Side-chain changes in a minibinder against Fusobacterium homoserine kinase

The target was homoserine kinase from Fusobacterium, an enzyme that phosphorylates homoserine on the way to threonine. The site lay mostly on its β-strands, including those at the two ends of the chain. All structures and binding outcomes described here were computed predictions, and none was measured.

The target had this sequence: MLRIKVPATSANLGPGFDTFGLALNLFNIFYVEKAEEVLLENVEEEFRNENNTFVVAYIKTLASCGKKAGIHVKFDTKIPISRGLGSSSSLVVAGVLAANSLHHLQLSVQEMLKICVEIEGHPDNVAPCLLGGFVTSLLDKNSIYTQKIDVHPKFHFSVFIPDFEVKTSEARRVLPEKISLQDSVFTLSRAVFLCFALQRGEEENLHVFFQDKIHEPHRKKLIPDYEDLQKEVMRKGALAFMISGSGSTCLAVSLEENFSKNLNLSGMKAKWRAMDCRLHSEGAEVIEIEFKNQKK

The starting binder, 79 residues long, had this one: MKLKLTIYSIEGDDYLDRLEADEEFSPDVTGYSKDEVSVTVIFPGSDKEHTITIYPKDEELQKQELETDDGIIILELIN

In silico complex, binder last:
């Protein structure tokens, strides 16, 4: 039996549209074993079939090595679905890892990442999910480039998870087809400074470096309470506030481990759950577990 | 890095059957790095935590065995 543990991820981080991703200490766990058929346990009936993203990733990974097999999976998933916390990417990464480890495929990290990106279309969630930490990534034709960036341990992260979803298709539809040169330079310059500031623990101007003119101005309109939540979070001493991935979850950066405990969210239109997180530096983990009876 | 955790039960087949069914037994990885890997185990029917640690960069410490009143825990780095 394998135990596979994968982190939630927050993509974009303000100016890093489709480029930045951050792994958080919120996890999906999967218990997997070889089987002749596909058997899924502890998952909603809607997802209990071969179109489940985990199963799609598992089968695709096996097929890339000329193999075909079933699997028995017990889901222990805690990452909110369709909230911009990388739930889909967590299933893809876990499915690829399950195939690689159960069948001893000996795929490299780069080979596994390539399969993940072929399924998800973007590296920004799958890269930090697999590698951990703060990861910048890009696609150049068939090549995937990643760079893991150390984040100063003084920085803490809080997620604000609403009771409503933002569909990925809706979040993509509101983006402009073209960006002005000025807005491109605005966002590019901030993305560069953000990487160094997070690495060096430079907190003074972080609110400037997290600003974006590519996706945030358009996508925040899809999030009721965005401005009221931002105001409360920033007034209580957060260094920055942004949309997690495509939303609907929002993310704050602060210097306080328990930042969310000082917030009053009762005045919002939606129901918001606050959770204080840390950067998860280790990424995905796989442990082979063997249970044996003691000899008499 | 690939890890193998082997657990020998004192309680025989009933212990293994309960683990498969839906028990709250989940090994917790408390450290996971190239320098140190730690796993914490709580056996079903026990409230005692047992932590076992290996050191991937030391060839003599890539496998550890911990004998407890609840059973035996083996953690090893595999290639």
């Amino acid at each position: 039996m394998l135990r596979i543990k994968v982190p939630a991820t927050s993509a974009n981080l303000g100016p890093g549209f489709d480029t930045f991703g951050l792994a958080l200490n919120l996890f999906n766990i999967f218990y997997v074993e070889k089987a002749e058929e596909v058997l899924l346990e502890n998952v909603e009936e809607e997802f209990r079939n071969e179109n489940n993203t985990f199963v799609v990733a598992y089968i695709k990974t096996l097929a890339s090595c000329g193999k075909k097999a079933g699997i028995h999976v017990k889901f222990d998933t805690k990452i909110p679905i369709s909230r911009g916390l990388g739930s889909s990417s967590s299933l893809v990464v876990a499915g690829v890892l399950a195939a690689n480890s159960l069948h001893h495929l000996q795929l490299s990290v780069q080979e596994m990442l390539k399969i993940c990106v072929e399924i998800e279309g973007h590296p920004d969630n799958v890269a930090p999910c697999l590698l951990g930490g703060f990861v910048t990534s890009l696609l150049d034709k068939n090549s995937i480039y990643t760079q893991k960036i150390d984040v100063h341990p003084k920085f803490h992260f809080s997620v604000f998870i609403p009771d409503f979803e933002v569909k990925t298709s809706e979040a993509r539809r509101v983006l402009p087809e073209k960006i002005s040169l000025q807005d491109s330079v605005f966002t590019l310059s901030r993305a560069v400074f953000l990487c160094f500031a997070l690495q060096r623990g430079e907190e003074e101007n972080l609110h400037v470096f997290f600003q974006d003119k590519i996706h945030e101005p358009h996508r925040k309109k899809l999030i009721p309470d965005y401005e009221d939540l931002q105001k409360e979070v920033m007034r209580k001493g957060a260094l920055a506030f942004m949309i997690s991935g495509s939303g609907s979850t929002c993310l704050a950066v602060s210097l306080e481990e328990n930042f969310s405990k000082n917030l009053n969210l009762s005045g919002m239109k939606a129901k918001w759950r606050a959770m204080d997180c840390r950067l998860h530096s280790e990424g995905a983990e796989v442990i082979e577990i063997e249970f044996k009876n003691q000899k008499k | 890095m690939k890890l193998k955790l082997t657990i020998y039960s004192i309680e025989g087949d009933d212990y293994l059957d309960r683990l498969e069914a839906d028990e709250e037994f989940s090994p917790d990885v408390t450290g996971y790095s190239k320098d140190e890997v730690s796993v914490t185990v709580i056996f079903p029917g026990s409230d005692k935590e047992h932590t076992i640690t290996i050191y991937p960069k030391d060839e003599e410490l890539q496998k550890q065995e911990l004998e407890t009143d609840d059973g035996i825990i083996i953690l090893e780095l595999i290639n």

Each candidate was made from the baseline, the best design up to that point, and compared with it. The starting binder could not be placed on the target with confidence, so there were no initial contacts to inspect.

The first candidate, P27W, scored about level with the baseline and was not kept. It replaced a proline in the binder's second strand with a large aromatic residue. Proline generally suits strands poorly, but exchanging it for tryptophan left the placement uncertain.

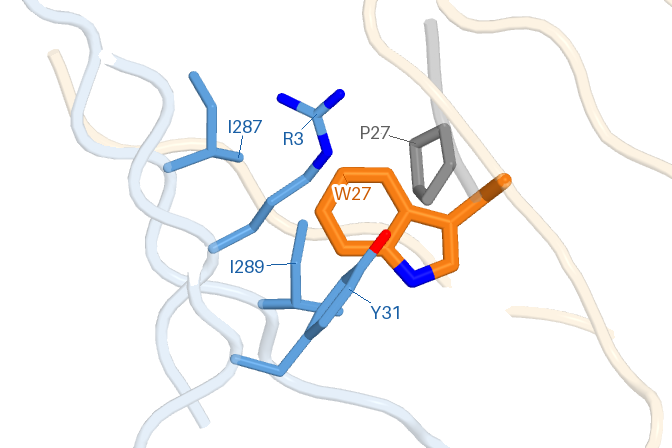
P27W, with the old side chain in gray, the new one in orange, and target Arg3, Tyr31, Ile287 and Ile289 in blue. Only one of the repeated predictions is pictured each time, with dashes for its possible hydrogen bonds; the text follows the consensus of the predictions, so the two can differ.

The mutation I7E came out behind in the prediction. It put a negative charge in place of a hydrophobic, β-branched side chain in the binder's first strand. Glutamate is less inclined to form strands than isoleucine, but without a reliable model of the complex the loss could not be traced to a contact.

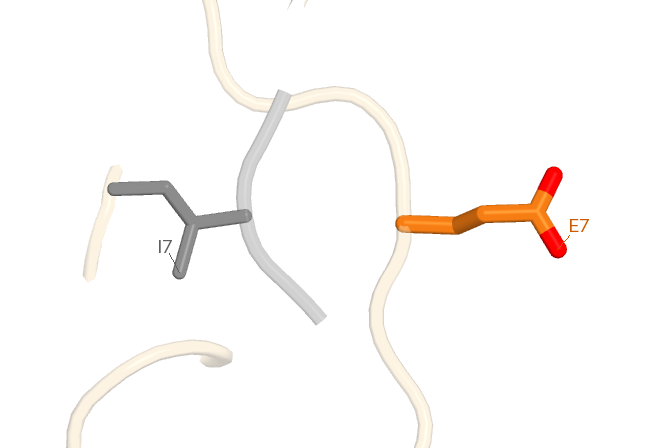
I7E, with the old binder laid onto the new pose and no target residue near enough to draw.

The pair I7Y/F25V scored below the baseline. It added an aromatic ring to the binder's first strand and removed one from a loop. The binding arrangement remained unresolved, and the effects of the two mutations could not be separated.

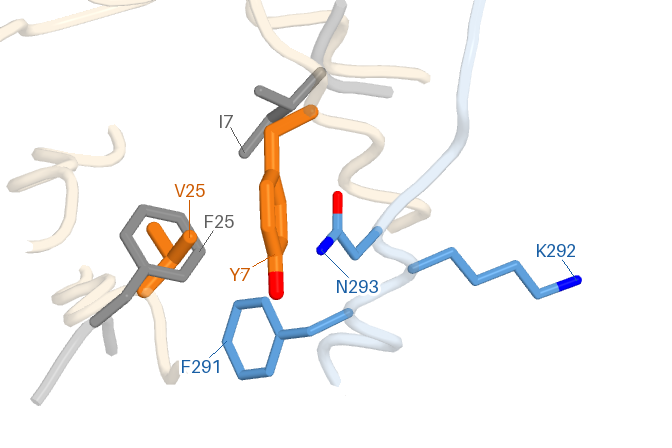
I7Y/F25V near target Phe291, Lys292 and Asn293, with the old binder superimposed on the new pose.

With L3E/L16Y, the design was expected to be a weaker binder. One binder leucine, in the first strand, became charged, and another, in a loop, became aromatic. No dependable contacts were available to explain the result.

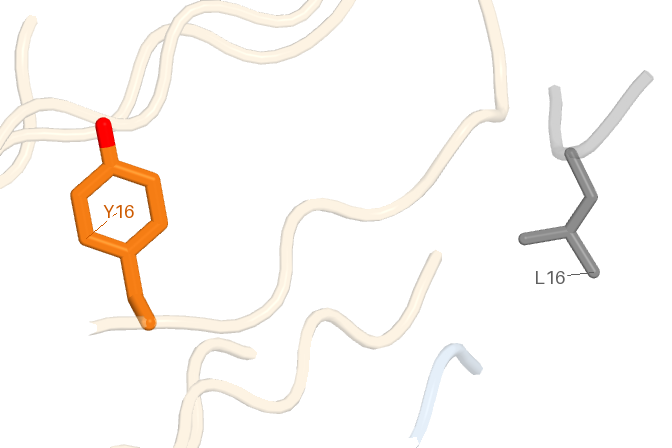
L16Y, with the old binder overlaid on the new pose and no target residue within drawing range.

The combination I7Y/P27K fell behind in the prediction. It placed tyrosine in the binder's first strand and a flexible, positively charged lysine in the second, again without a convincing fit to the target. Both candidates containing I7Y had lost ground, but each carried another mutation, so the tyrosine alone could not be blamed. The starting binder remained the baseline.

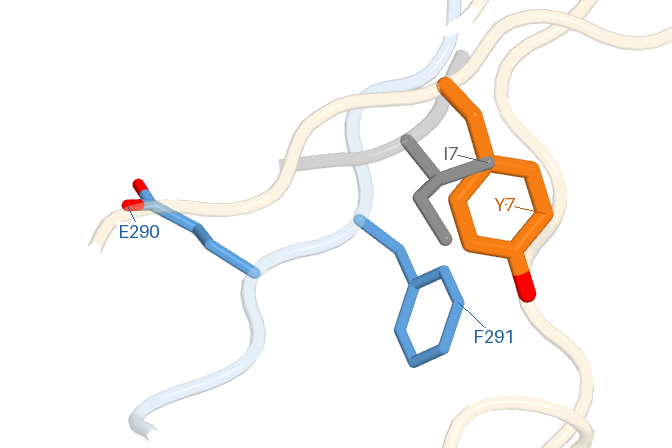
I7Y beside target Glu290 and Phe291.

The mutation P27I scored far above the baseline and was carried forward. The binder now took a well-defined position, in which its Ile27 rested against target Ile289 and Phe291 and made a backbone hydrogen bond to target Arg3. Isoleucine favors strands and supplies the backbone NH that proline lacks. Tryptophan also has that NH, however, and had brought no gain. The likely advantage was therefore a compact, branched, hydrophobic side chain that suited both the binder's strand and the nonpolar surface opposite.

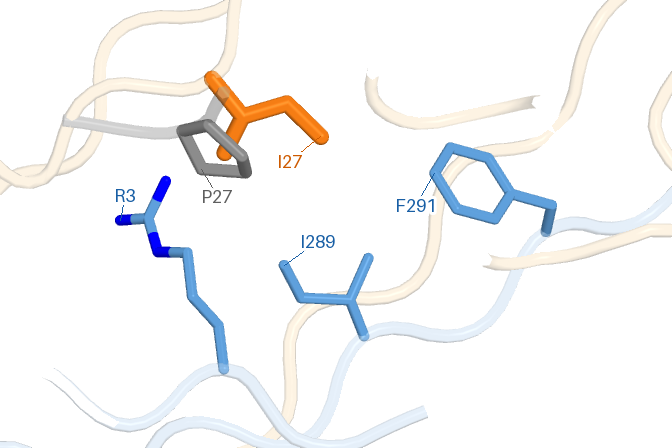
P27I with target Arg3, Ile289 and Phe291.

The candidate L3V/D22M came out ahead in the prediction and became the baseline. In the binder's first strand, Val3 did what leucine had done, touching target Ile287 and pairing its backbone with target Glu288. In the binder's first helix, Asp22 had lain against target Met1 and Tyr31 and hydrogen-bonded to the tyrosine. Met22 gave up that bond, kept both neighbors and also reached target Ile289 and Phe291.

Elsewhere, binder Val29 and Tyr32 gained contact with target Ile287, while binder Ile27 lost its hydrogen bond to target Arg3. Replacing a carboxylate with a flexible nonpolar chain beside a hydrophobic patch was a plausible source of the gain, although neither mutation was tested alone.

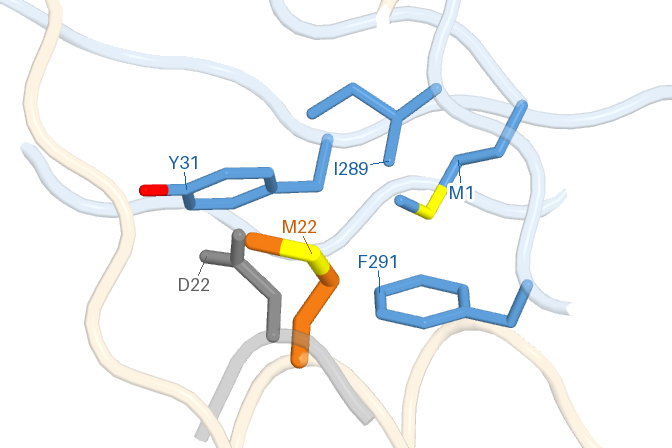
D22M with target Met1, Tyr31, Ile289 and Phe291.

The loop mutation D14H left the prediction essentially unchanged and was not adopted. Binder Asp14 had formed a hydrogen bond with target Asn293, which the histidine only grazed. That bond apparently contributed little.

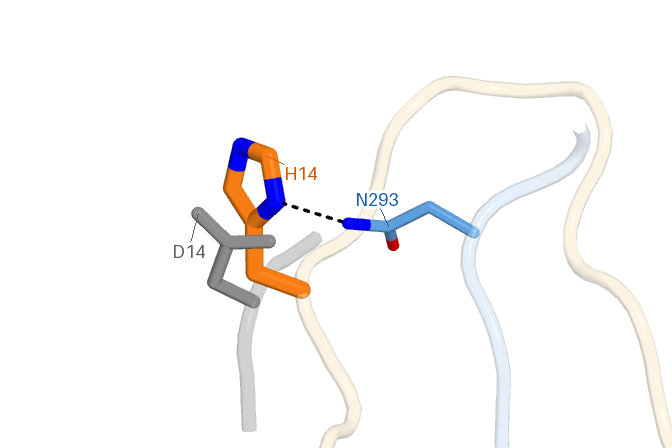
D14H next to target Asn293.

The helix mutation E23L was expected to give a weaker binder and was set aside. Binder Glu23 had formed a salt bridge with target Lys74, while also lying near the like charge of target Glu41. Leucine still touched the lysine but offered its charged tip no polar partner, which may have been the cost. In addition, binder Glu20 now sat close to target Glu41, and binder Ile27 lost contact with target Phe291.

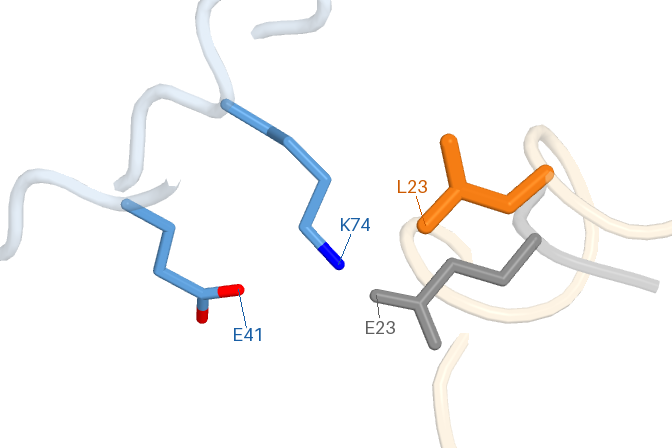
E23L with target Glu41 and Lys74.

The candidate I7R scored below the baseline. Like the isoleucine before it, binder Arg7 paired its backbone with target Glu290 and Lys292 and lay against target Phe291. The losses appeared elsewhere: binder Leu5 parted from target Ile289, binder Ile27 parted from target Phe291, and binder Ser9 lost its backbone hydrogen bond with target Gln294. A long, charged side chain at the hydrophobic patch seemed to disturb the surrounding fit even while keeping its own contacts. Isoleucine was retained.

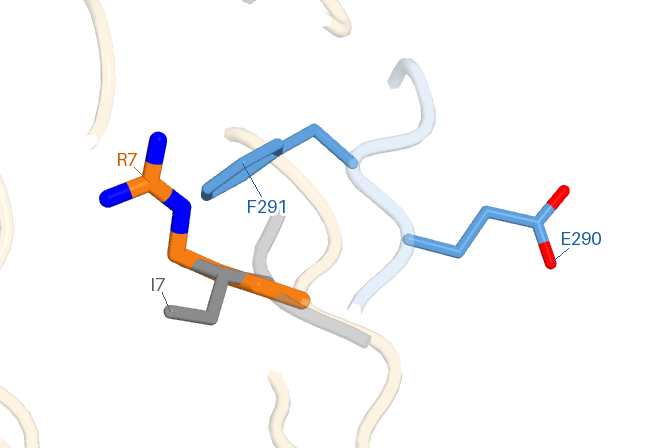
I7R beside target Glu290 and Phe291.

With D14L, the prediction was about even, and the baseline stood. The binder's loop traded its hydrogen bond to target Asn293 for nonpolar contact with target Phe291, and binder Ser33 lost touch with target Glu282. These changes may have offset one another, though the similar outcome with histidine suggested that the position was simply tolerant.

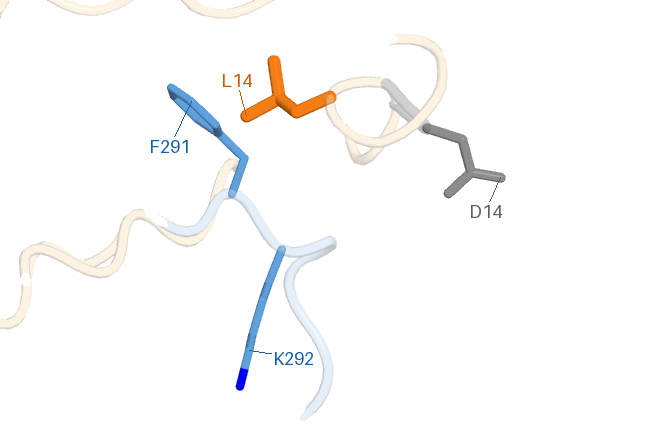
D14L near target Phe291 and Lys292, with the old binder laid onto the new pose.

The mutation E23N scored on a par with the baseline and was not carried forward. Binder Asn23 replaced the salt bridge to target Lys74 with a hydrogen bond. Binder Ile27 lost contact with target Phe291, just as it had with E23L, so that loss alone was unlikely to explain the leucine's poorer result. Taken together, the variants implied that position 23 benefited from a polar partner for the lysine, whether charged or neutral.

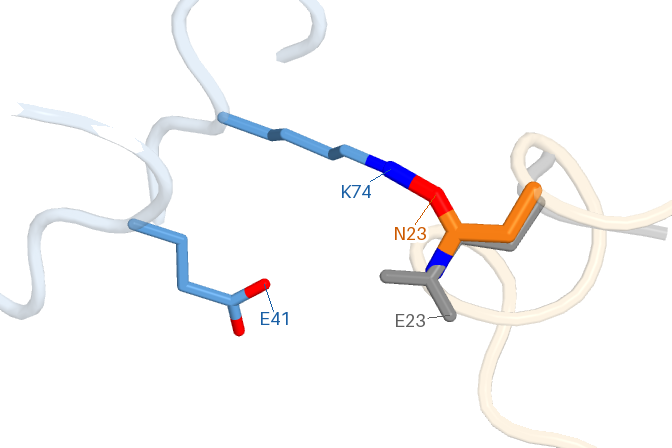
E23N with target Glu41 and Lys74.

The candidate K2L was expected to be a stronger binder and became the baseline. Binder Lys2, in the first strand, had made no consistent contact with the target, whereas leucine settled against target Val286. Binder Leu5 shifted from target Ile289 to Ile287, binder Ile27 regained its backbone hydrogen bond to target Arg3, and binder Tyr32 formed one to target Glu282. Contacts between binder Leu19 and target His72, and between binder Val29 and target Ile287, disappeared. Covering the valine with a nonpolar side chain probably helped secure this end of the strand, though the wider adjustments may also have contributed.

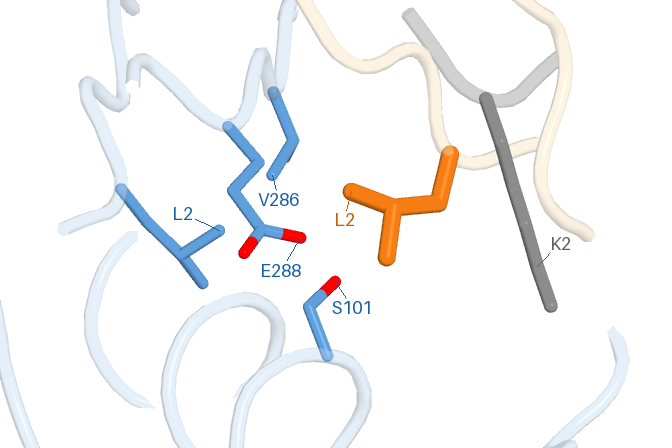
K2L with target Leu2, Ser101, Val286 and Glu288.

The mutation I72A made no appreciable difference to the prediction and was not kept. Ile72, in the binder's sixth strand, had leaned on target Gln294, which the shorter alanine scarcely reached. This contact with a polar loop residue appeared dispensable.

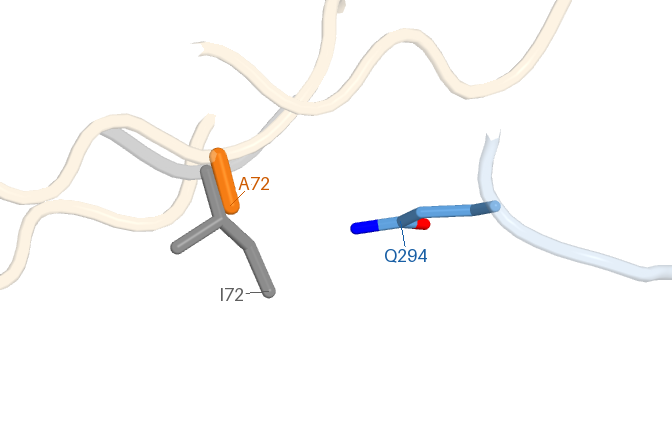
I72A next to target Gln294.

The best design overall carried K2L/L3V/D22M/P27I. It scored far above the starting binder, and its interface was predicted with confidence.

Its sequence was: MLVKLTIYSIEGDDYLDRLEAMEEFSIDVTGYSKDEVSVTVIFPGSDKEHTITIYPKDEELQKQELETDDGIIILELIN

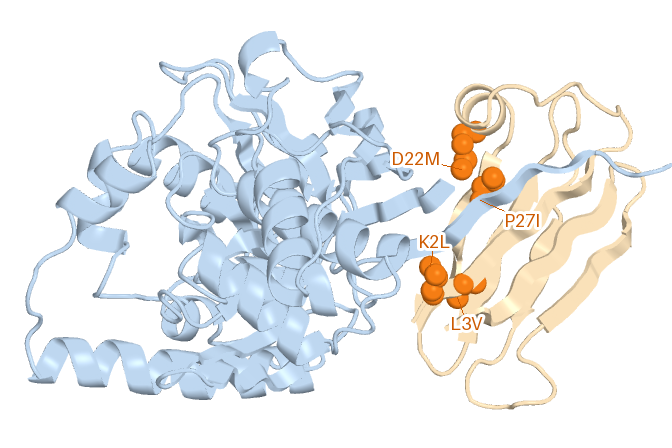
The whole final complex, with the target in pale blue, the binder in pale orange and the side chains that differ from the start as orange spheres.

The predictions favored a binder whose first strand paired with the target's C-terminal segment, through backbone hydrogen bonds from binder positions 3, 5, 7 and 9 to target Glu288, Glu290, Lys292 and Gln294. Around this pairing they favored hydrophobic side chains. The clearest case was isoleucine at binder position 27, against target Ile289 and Phe291. Leucine at binder position 2 covered target Val286, and isoleucine at 7 met target Phe291. Methionine at 22, supported only in combination with valine at 3, reached from target Met1 and Tyr31 to the same patch as the isoleucines.

At binder position 23, the predictions favored a polar side chain able to bond with target Lys74, while positions 14 and 72 tolerated the substitutions tried. They argued against a charge at position 7, leucine at 23, lysine at 2, and proline or bulky tryptophan at 27.